A nanobody against a bacterial L,D-transpeptidase domain

The nanobody covered a surface of the L,D-transpeptidase catalytic domain-containing protein made of a short helix, an alanine-rich loop and the strand that follows, with acidic side chains at the edges. Every structure and every effect on binding described here was computed, and none was measured.

Target sequence: MNLGRKGLGWGRGLHGLALGAGPVKREGDGRAPAGIFAVGPGFAEDPAGVGAAHIPVRLVDGGLVCVDDLASAHYNELLEKSGETDWKSAETMLRPDGQYRMGAFVQHNVSPKAPGGGSCIFLHIWAGKGMGTAGCTSMAPENLLAVLRWLDAGKRPVLVQLTRRDYARLRSAWRLPELRQ

Starting nanobody: QVKLEESGGGLVQAGGSLRLSCAASERSLRRYFIAWFRQAPGAEREFVAVISLAGGSTYYADSVKGRFTISRDNAKVTVYLQMNNLKREDTAVYFCAVAREWYRPETTSSYDYWGQGTQVTVSS

This is the structural model for those sequences.
């Protein structure tokens, strides 16, 4: 599993204001978001290949984008293009390199949105083992498929991303499970 | 908004074959998933099969695997259900349905629009 090439930065998720030392995530900073985040929807070039999915899985084709323009009403939204758009930039989800062949939206900075707080953060297929990301969390295709099949929208699945030090410090306050050695 | 029209039902002897068609009114359904469900008298609607119109991938109920084949013709926005080696237990009204999202494909509440149904009756 790979994280942002510059490490973690505090994200905007389900966690409270008990932030520790360290950077706060910003747009384009090369950091994956630290904290607790809802996960979903999923996305795939072949949604049926996920099987009997228990989270919604969006079709990845030439029309699916994630808007990263701070001026857009759709900032940090995964949506299908239709007609006129109000953004000057968006991430096209259909990639030639196949990194978005399947994945899931990590709900960093979604409600409420802070302009410039970071956008379009996914779980997705890695470029290769040990290759840092621009801010997403990436993994081998077989591991990601297992995650997608495990996710259940009715059970409110979350992603917890923390350094080992921050996990130990926040475990009691955030009611996180005990880590195994 | 989306209208679905089933056809091809009828009376057939056990062991026989029948091909159902589901024609959709919208030509821009390439992002959608079209399924067949069936309902025997006094029973709930039961999932049969589903196809992704974009990728052509399919998913089947265990009870019909190996006997039924779902397929598509995207030029006509038509989905087919080829039913072979029919059994008396296959007697039902067959409905096609469409969903915009891939989510719990065996569950009726996942589908936004439904056809009127076509009767399939398998006799001994």
């Amino acid at each position: 599993m790979n994280l942002g090439r510059k490490g973690l930065g505090w994200g905007r998720g389900l966690h409270g204001l008990a932030l520790g030392a360290g950077p706060v995530k910003r747009e384009g900073d090369g950091r994956a978001p630290a904290g607790i985040f809802a996960v979903g929807p999923g996305f795939a070039e072949d949604p049926a290949g996920v099987g009997a999915a228990h989270i919604p899985v969006r079709l990845v084709d030439g029309g699916l984008v994630c808007v990263d323009d701070l001026a857009s009403a759709h900032y940090n939204e995964l949506l299908e293009k239709s007609g006129e758009t109000d953004w000057k930039s968006a991430e096209t989800m259909l990639r030639p390199d196949g990194q978005y062949r399947m994945g899931a939206f990590v709900q960093h900075n979604v409600s409420p949105k802070a302009p410039g707080g970071g956008s379009c953060i996914f779980l997705h297929i890695w470029a290769g083992k040990g290759m840092g990301t621009a801010g997403c969390t990436s993994m081998a295709p077989e591991n990601l498929l297992a995650v997608l099949r495990w996710l259940d929208a009715g059970k409110r699945p979350v992603l917890v991303q923390l350094t080992r030090r921050d996990y130990a410090r926040l475990r009691s306050a955030w009611r996180l499970p005990e880590l195994r050695q | 908004q989306v209208k679905l029209e089933e056809s091809g039902g009828g009376l057939v002897q056990a062991g026989g074959s029948l091909r159902l068609s589901c024609a959709a009114s919208e030509r821009s359904l390439r992002r959608y998933f079209i399924a067949w469900f069936r309902q025997a008298p006094g029973a709930e609607r039961e999932f049969v099969a589903v196809i992704s119109l974009a990728g052509g991938s399919t998913y089947y109920a265990d009870s019909v695997k190996g006997r039924f084949t779902i397929s598509r013709d995207n030029a006509k926005v038509t989905v087919y259900l080829q039913m072979n080696n029919l059994k008396r237990e296959d007697t039902a009204v067959y409905f096609c349905a469409v969903a915009r999202e891939w989510y719990r494909p065996e569950t009726t509440s996942s589908y936004d629009y439904w056809g009127q149904g076509t009767q399939v009756t398998v006799s001994s």

Residues are numbered sequentially along each chain, without an antibody numbering scheme. Each mutant was made from, and compared with, the best design so far, called the template.

The first mutant, S57R/Y103A, scored far below the starting design and had no reliable modelled pose. In the template, CDR2 residue S57 hydrogen-bonded to target D46, and CDR3 residue Y103 lay against target H54, I55 and P56. Arginine added bulk at one site and alanine removed a ring at the other, so either could have been responsible.

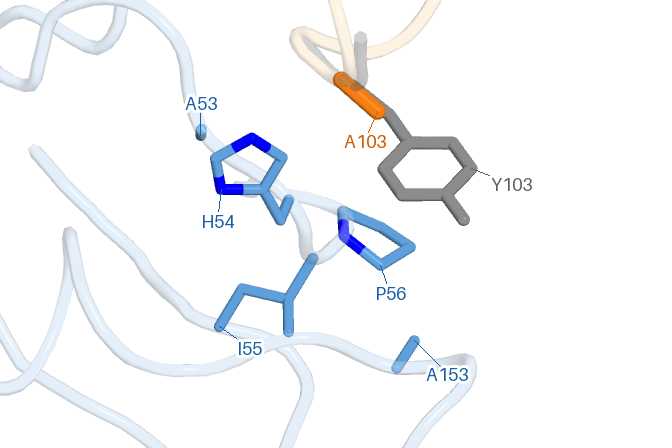
Y103A near target H54, I55 and P56, with the old side chain in gray, the new one in orange and target residues in blue. Each close-up shows one of several predicted models, with close polar atoms joined by dashes; the text goes by what most predictions agree on, which may be fewer bonds.

E101D/Y103L also fell far below the template, and its position on the target was uncertain. In CDR3, both E101 and Y103 had rested on target P56. Aspartate has a shorter reach than glutamate, and leucine, though hydrophobic, lacks the flat face of tyrosine.

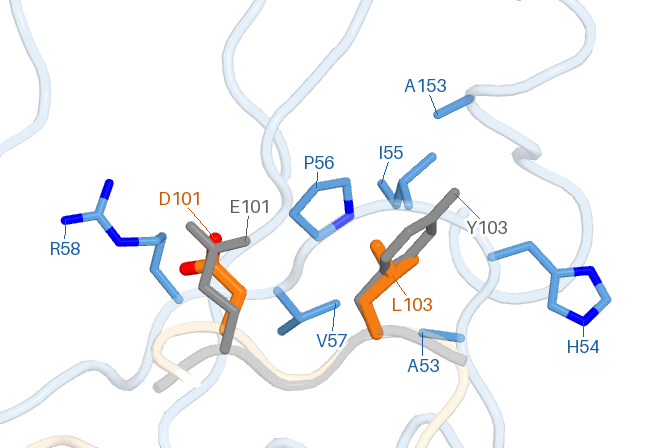
Y103L and E101D beside target H54, I55 and P56.

With R30K/R31K in CDR1, the score hardly moved. The nanobody's K30 lost the salt bridge that arginine had made with target D61, whereas K31 still paired with target D61 and E80 and touched L59. The bridge from position 30 therefore seemed dispensable.

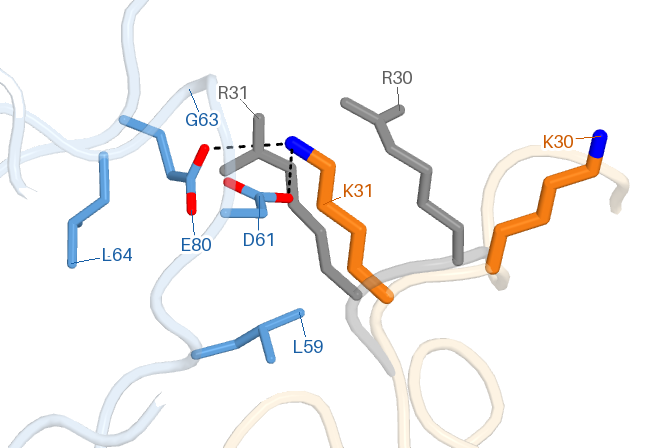
R31K and R30K near target L59, D61 and E80.

G55V/T107D made the modelled interaction much stronger and became the template. In CDR2, valine packed against target D46, where glycine had made no lasting contact, and the nanobody's Y103 also reached target A153. Position 107 in CDR3 had no persistent contact before or after. Added packing was a plausible cause, but neither mutation was tested alone.

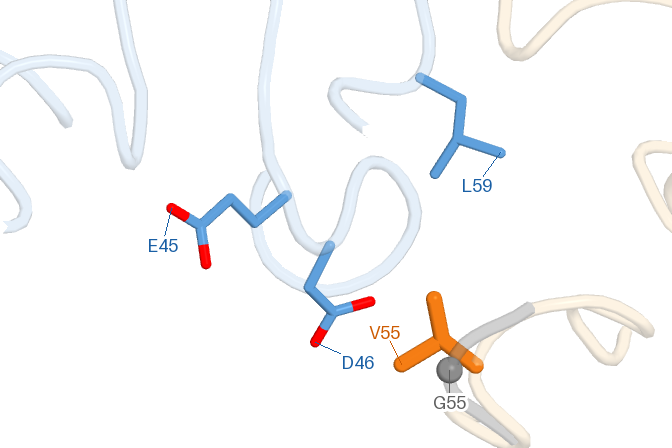
G55V near target E45, D46 and L59.

Y59F/W102Y scored about level with this template, which was retained. In CDR3, W102 had packed against target P47, A48, G51 and V57, hydrogen-bonded to the backbone of P47 and G51, and paired its own backbone with that of V57. Tyrosine, another aromatic hydrogen-bond donor, preserved all this except the bond to P47. In CDR2, F59 covered target G51 and A52 as tyrosine had, although the nanobody's V55 came away from target D46.

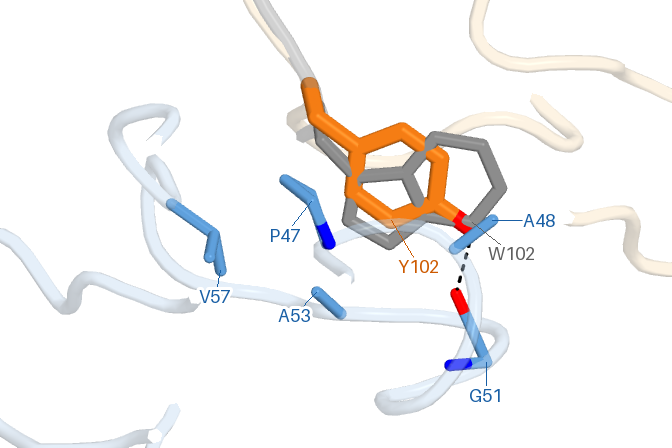
W102Y among target P47, A48, G51 and V57.

The modelled interaction got weaker with Y59F/R104H. Histidine in CDR3 kept the backbone hydrogen bond to target A53 and the packing on H54, but lost the salt bridge to target D152 that arginine made in this template. The nanobody's F59 still touched target A52 but no longer G51. Either loss might have contributed.

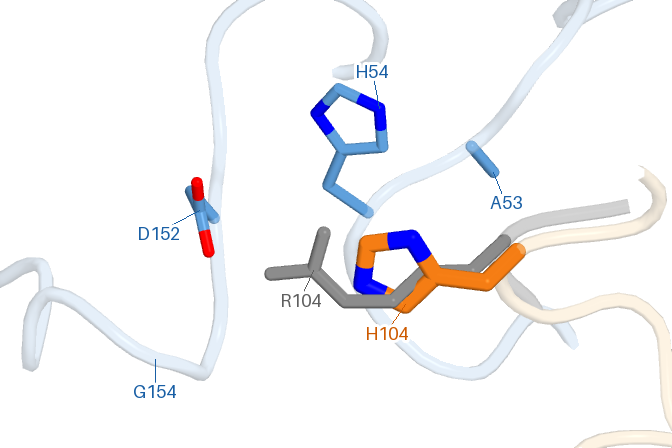
R104H near target A53, H54 and D152.

F33Y, in CDR1, scored above the template and replaced it. Phenylalanine had packed on target P47, whereas tyrosine only grazed P47 and L59 in this model. The added hydroxyl was evidently favorable, but the contacts did not show why.

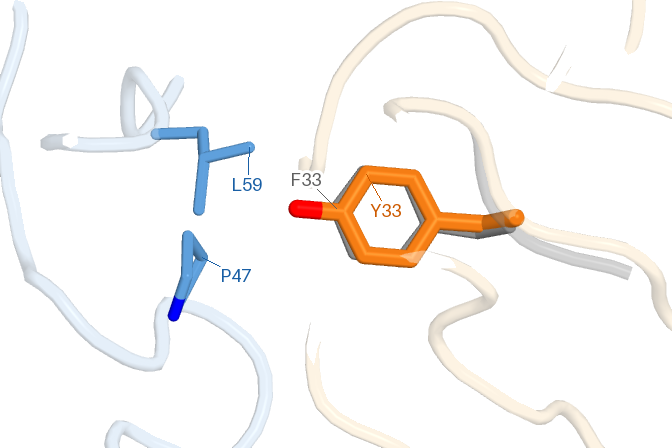
F33Y beside target P47 and L59.

Y59M/W102F greatly weakened the modelled interaction. Phenylalanine at 102 still packed on target P47, A48 and G51, but its ring cannot donate a conventional hydrogen bond. The bonds to the target backbone disappeared, including the pairing with V57. The nanobody's M59 and P105 lost hold of target A52, and its R104 stopped packing on H54. Since tyrosine had been tolerated at 102, a donor there probably helped to seat CDR3, though the loss of the ring at 59 may also have mattered.

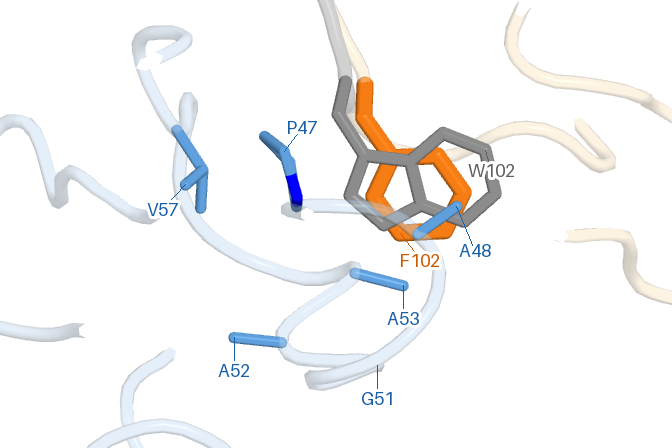
W102F among target P47, A48, G51 and V57.

S57G/A99M gave a stronger modelled interaction and was carried forward. Glycine gave up the serine's hydrogen bond to target D46 and only brushed D46 and A48. Position 99 in CDR3 made no lasting target contact as either alanine or methionine. The gain was not explained by new contacts and could not be assigned to either mutation.

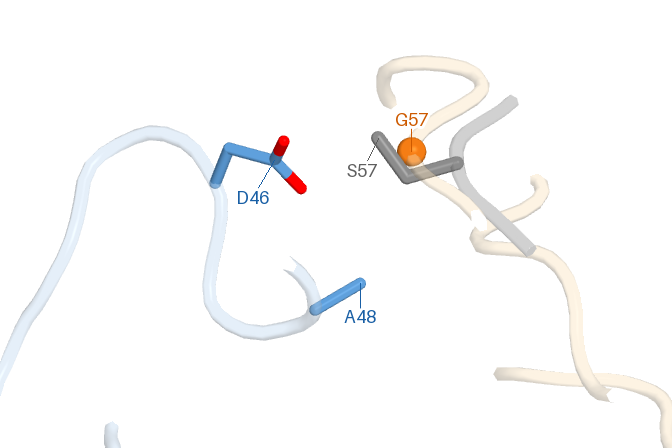
S57G near target D46 and A48.

R31I/A54Y made no appreciable difference, so the template stood. Isoleucine in CDR1 gave up the salt bridges to target D61 and E80, while tyrosine in CDR2 packed on target L59 and D61, where alanine had only skimmed L59. The new packing may have offset the loss, or these exposed bridges may have contributed little.

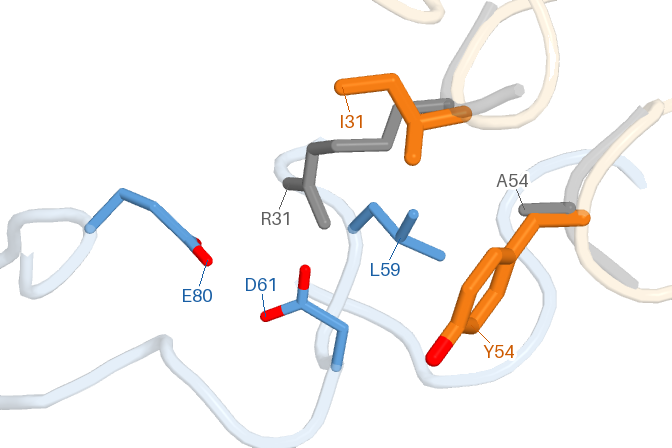
R31I and A54Y near target L59, D61 and E80.

Y59F/R104E likewise scored on a par with the template and was set aside. The nanobody's F59 kept its contacts with target G51 and A52. E104 retained the backbone bond to target A53 and the packing on H54, and added a hydrogen bond to H54, despite lying near the like charge of D152. In this template R104 had no bridge to D152. Positive charge thus seemed unnecessary at 104, and the lost bridge was at best a partial explanation for the earlier histidine mutant.

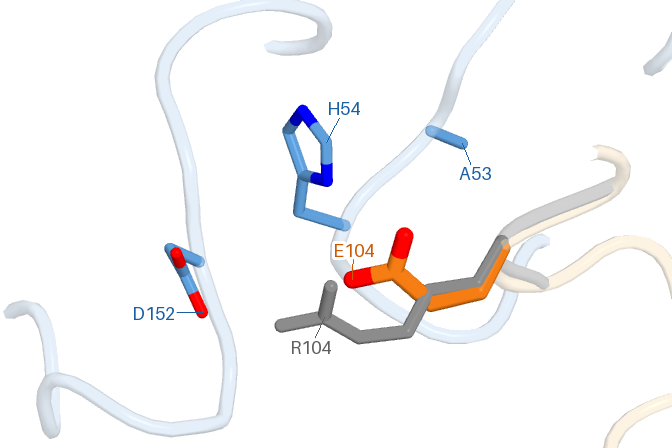
R104E near target A53, H54 and D152.

Y103R on its own scored far below the template. Arginine still reached target I55 and P56 but lost H54. With no second mutation to share the effect, this suggested that a long, flexible, charged side chain could not replace a ring lying across this stretch of the target.

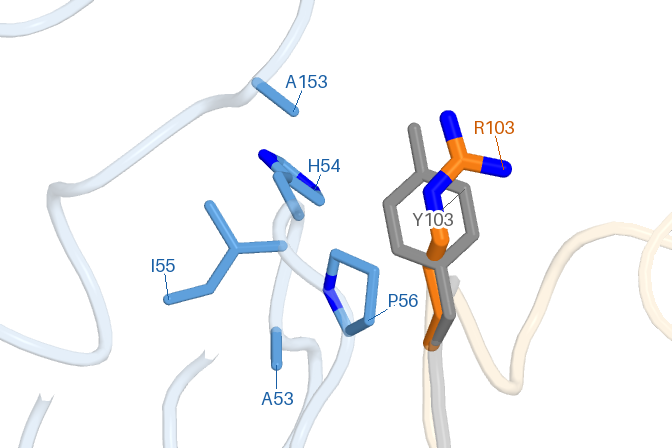
Y103R beside target H54, I55 and P56.

The modelled interaction was essentially unchanged by T58L/E101V, and the template was kept. In CDR2, leucine made the same marginal contact with target A48 as threonine. In CDR3, valine packed on target P56 as glutamate had, suggesting that position 101 contributed through its carbon atoms more than its charge.

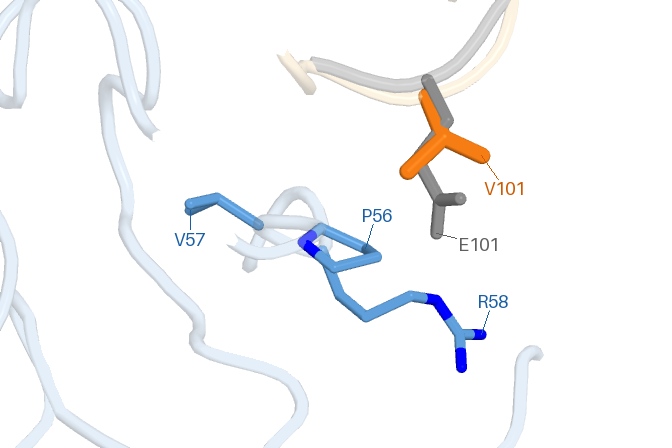
E101V near target P56, V57 and R58.

For Y59L/Y103D, the modelled interaction was much weaker. The short, charged D103 touched only target P56, and L59 of the nanobody left target A52 and merely grazed A48 and G51. CDR3 appeared to shift: E101 left target P56, P105 gained contact with target A53, and W102 exchanged its hydrogen bonds to target P47 and G51 for one to A52. Both mutations removed a ring, and their effects could not be separated.

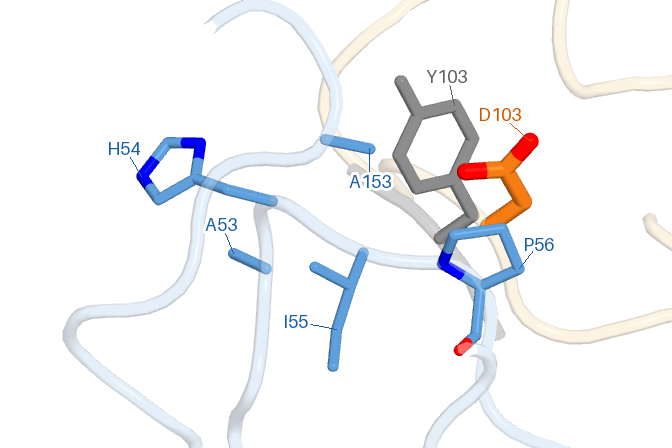
Y103D beside target H54, I55 and P56.

G57S/M99R scored below the template. Serine restored the hydrogen bond to target D46, and the nanobody's R100 gained a salt bridge to target E80, although R99 itself made no steady contact. Meanwhile the nanobody's Y33 lost the packing on target P47 that it had in this template. Extra polar contacts were therefore no guarantee of a stronger predicted interaction.

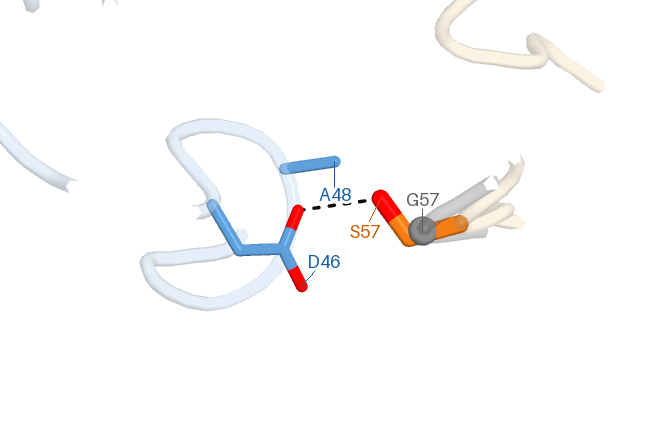
G57S near target D46 and A48.

Y103G weakened the modelled interaction sharply. Glycine formed a backbone hydrogen bond to target A53, but the packing on H54, I55 and P56 was gone, and the nanobody's Y59 lost target A52. Together with Y103R, this pointed to the tyrosine side chain as an anchor.

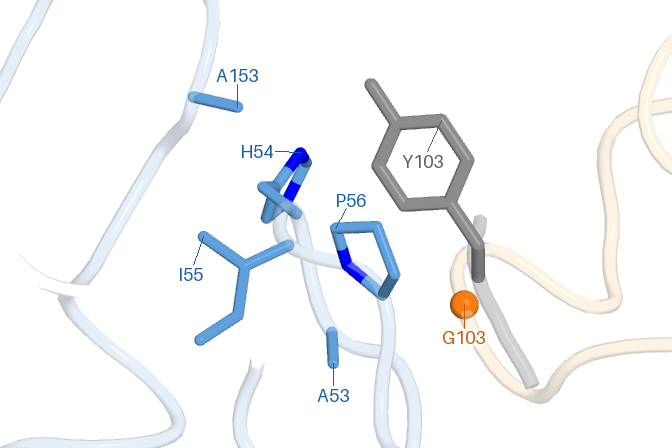
Y103G beside target A53, H54, I55 and P56.

G57L scored far below the template. Leucine packed on target D46, but the nanobody's V55 lost that same residue, Y33 lost target P47 and W102 stopped packing on target G51. The larger side chain probably acted as a wedge, displacing its neighbors from the surface.

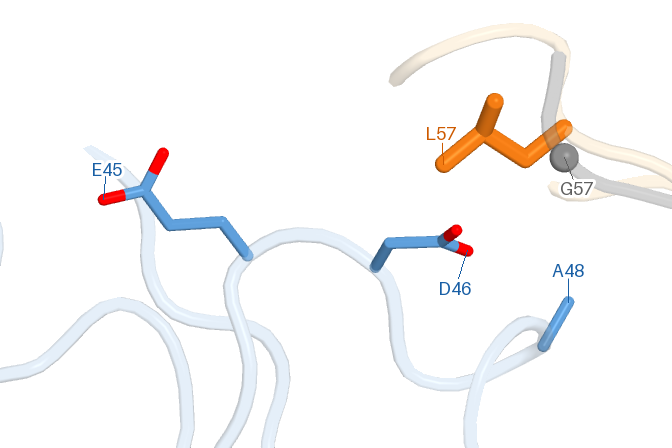
G57L near target E45, D46 and A48.

The best design was thus the template carrying F33Y/G55V/S57G/A99M/T107D. It scored far above the starting nanobody, and its interface was predicted with confidence.

Final nanobody: QVKLEESGGGLVQAGGSLRLSCAASERSLRRYYIAWFRQAPGAEREFVAVISLAVGGTYYADSVKGRFTISRDNAKVTVYLQMNNLKREDTAVYFCAVMREWYRPEDTSSYDYWGQGTQVTVSS

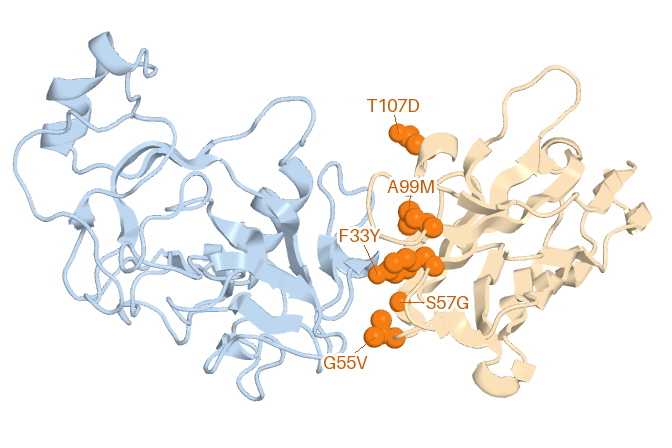
The final complex, with the target in pale blue, the nanobody in pale orange and side chains that differ from the start as orange spheres.

The predictions favored a binder built around neighboring aromatic residues in CDR3. Position 102 suited a ring with a hydrogen-bond donor, tryptophan or tyrosine, set against target P47, A48, G51 and V57. Position 103 suited tyrosine across target H54, I55 and P56, and every mutant that replaced it fared far worse. The nanobody's backbone at 102 and 104 paired with that of target V57 and A53, while its P105 rested on target A52.

Around this core, the models favored nanobody Y33 at target P47, a ring at 59 over target G51 and A52, and V55 with G57 beside target D46. The accompanying M99 and D107 had no clear role at the interface. Charge at nanobody positions 30, 31, 101 and 104 appeared negotiable. The changes to avoid were loss of the ring at 103, bulk at 57 and, less certainly, a ring without a donor at 102 or an aliphatic side chain at 59.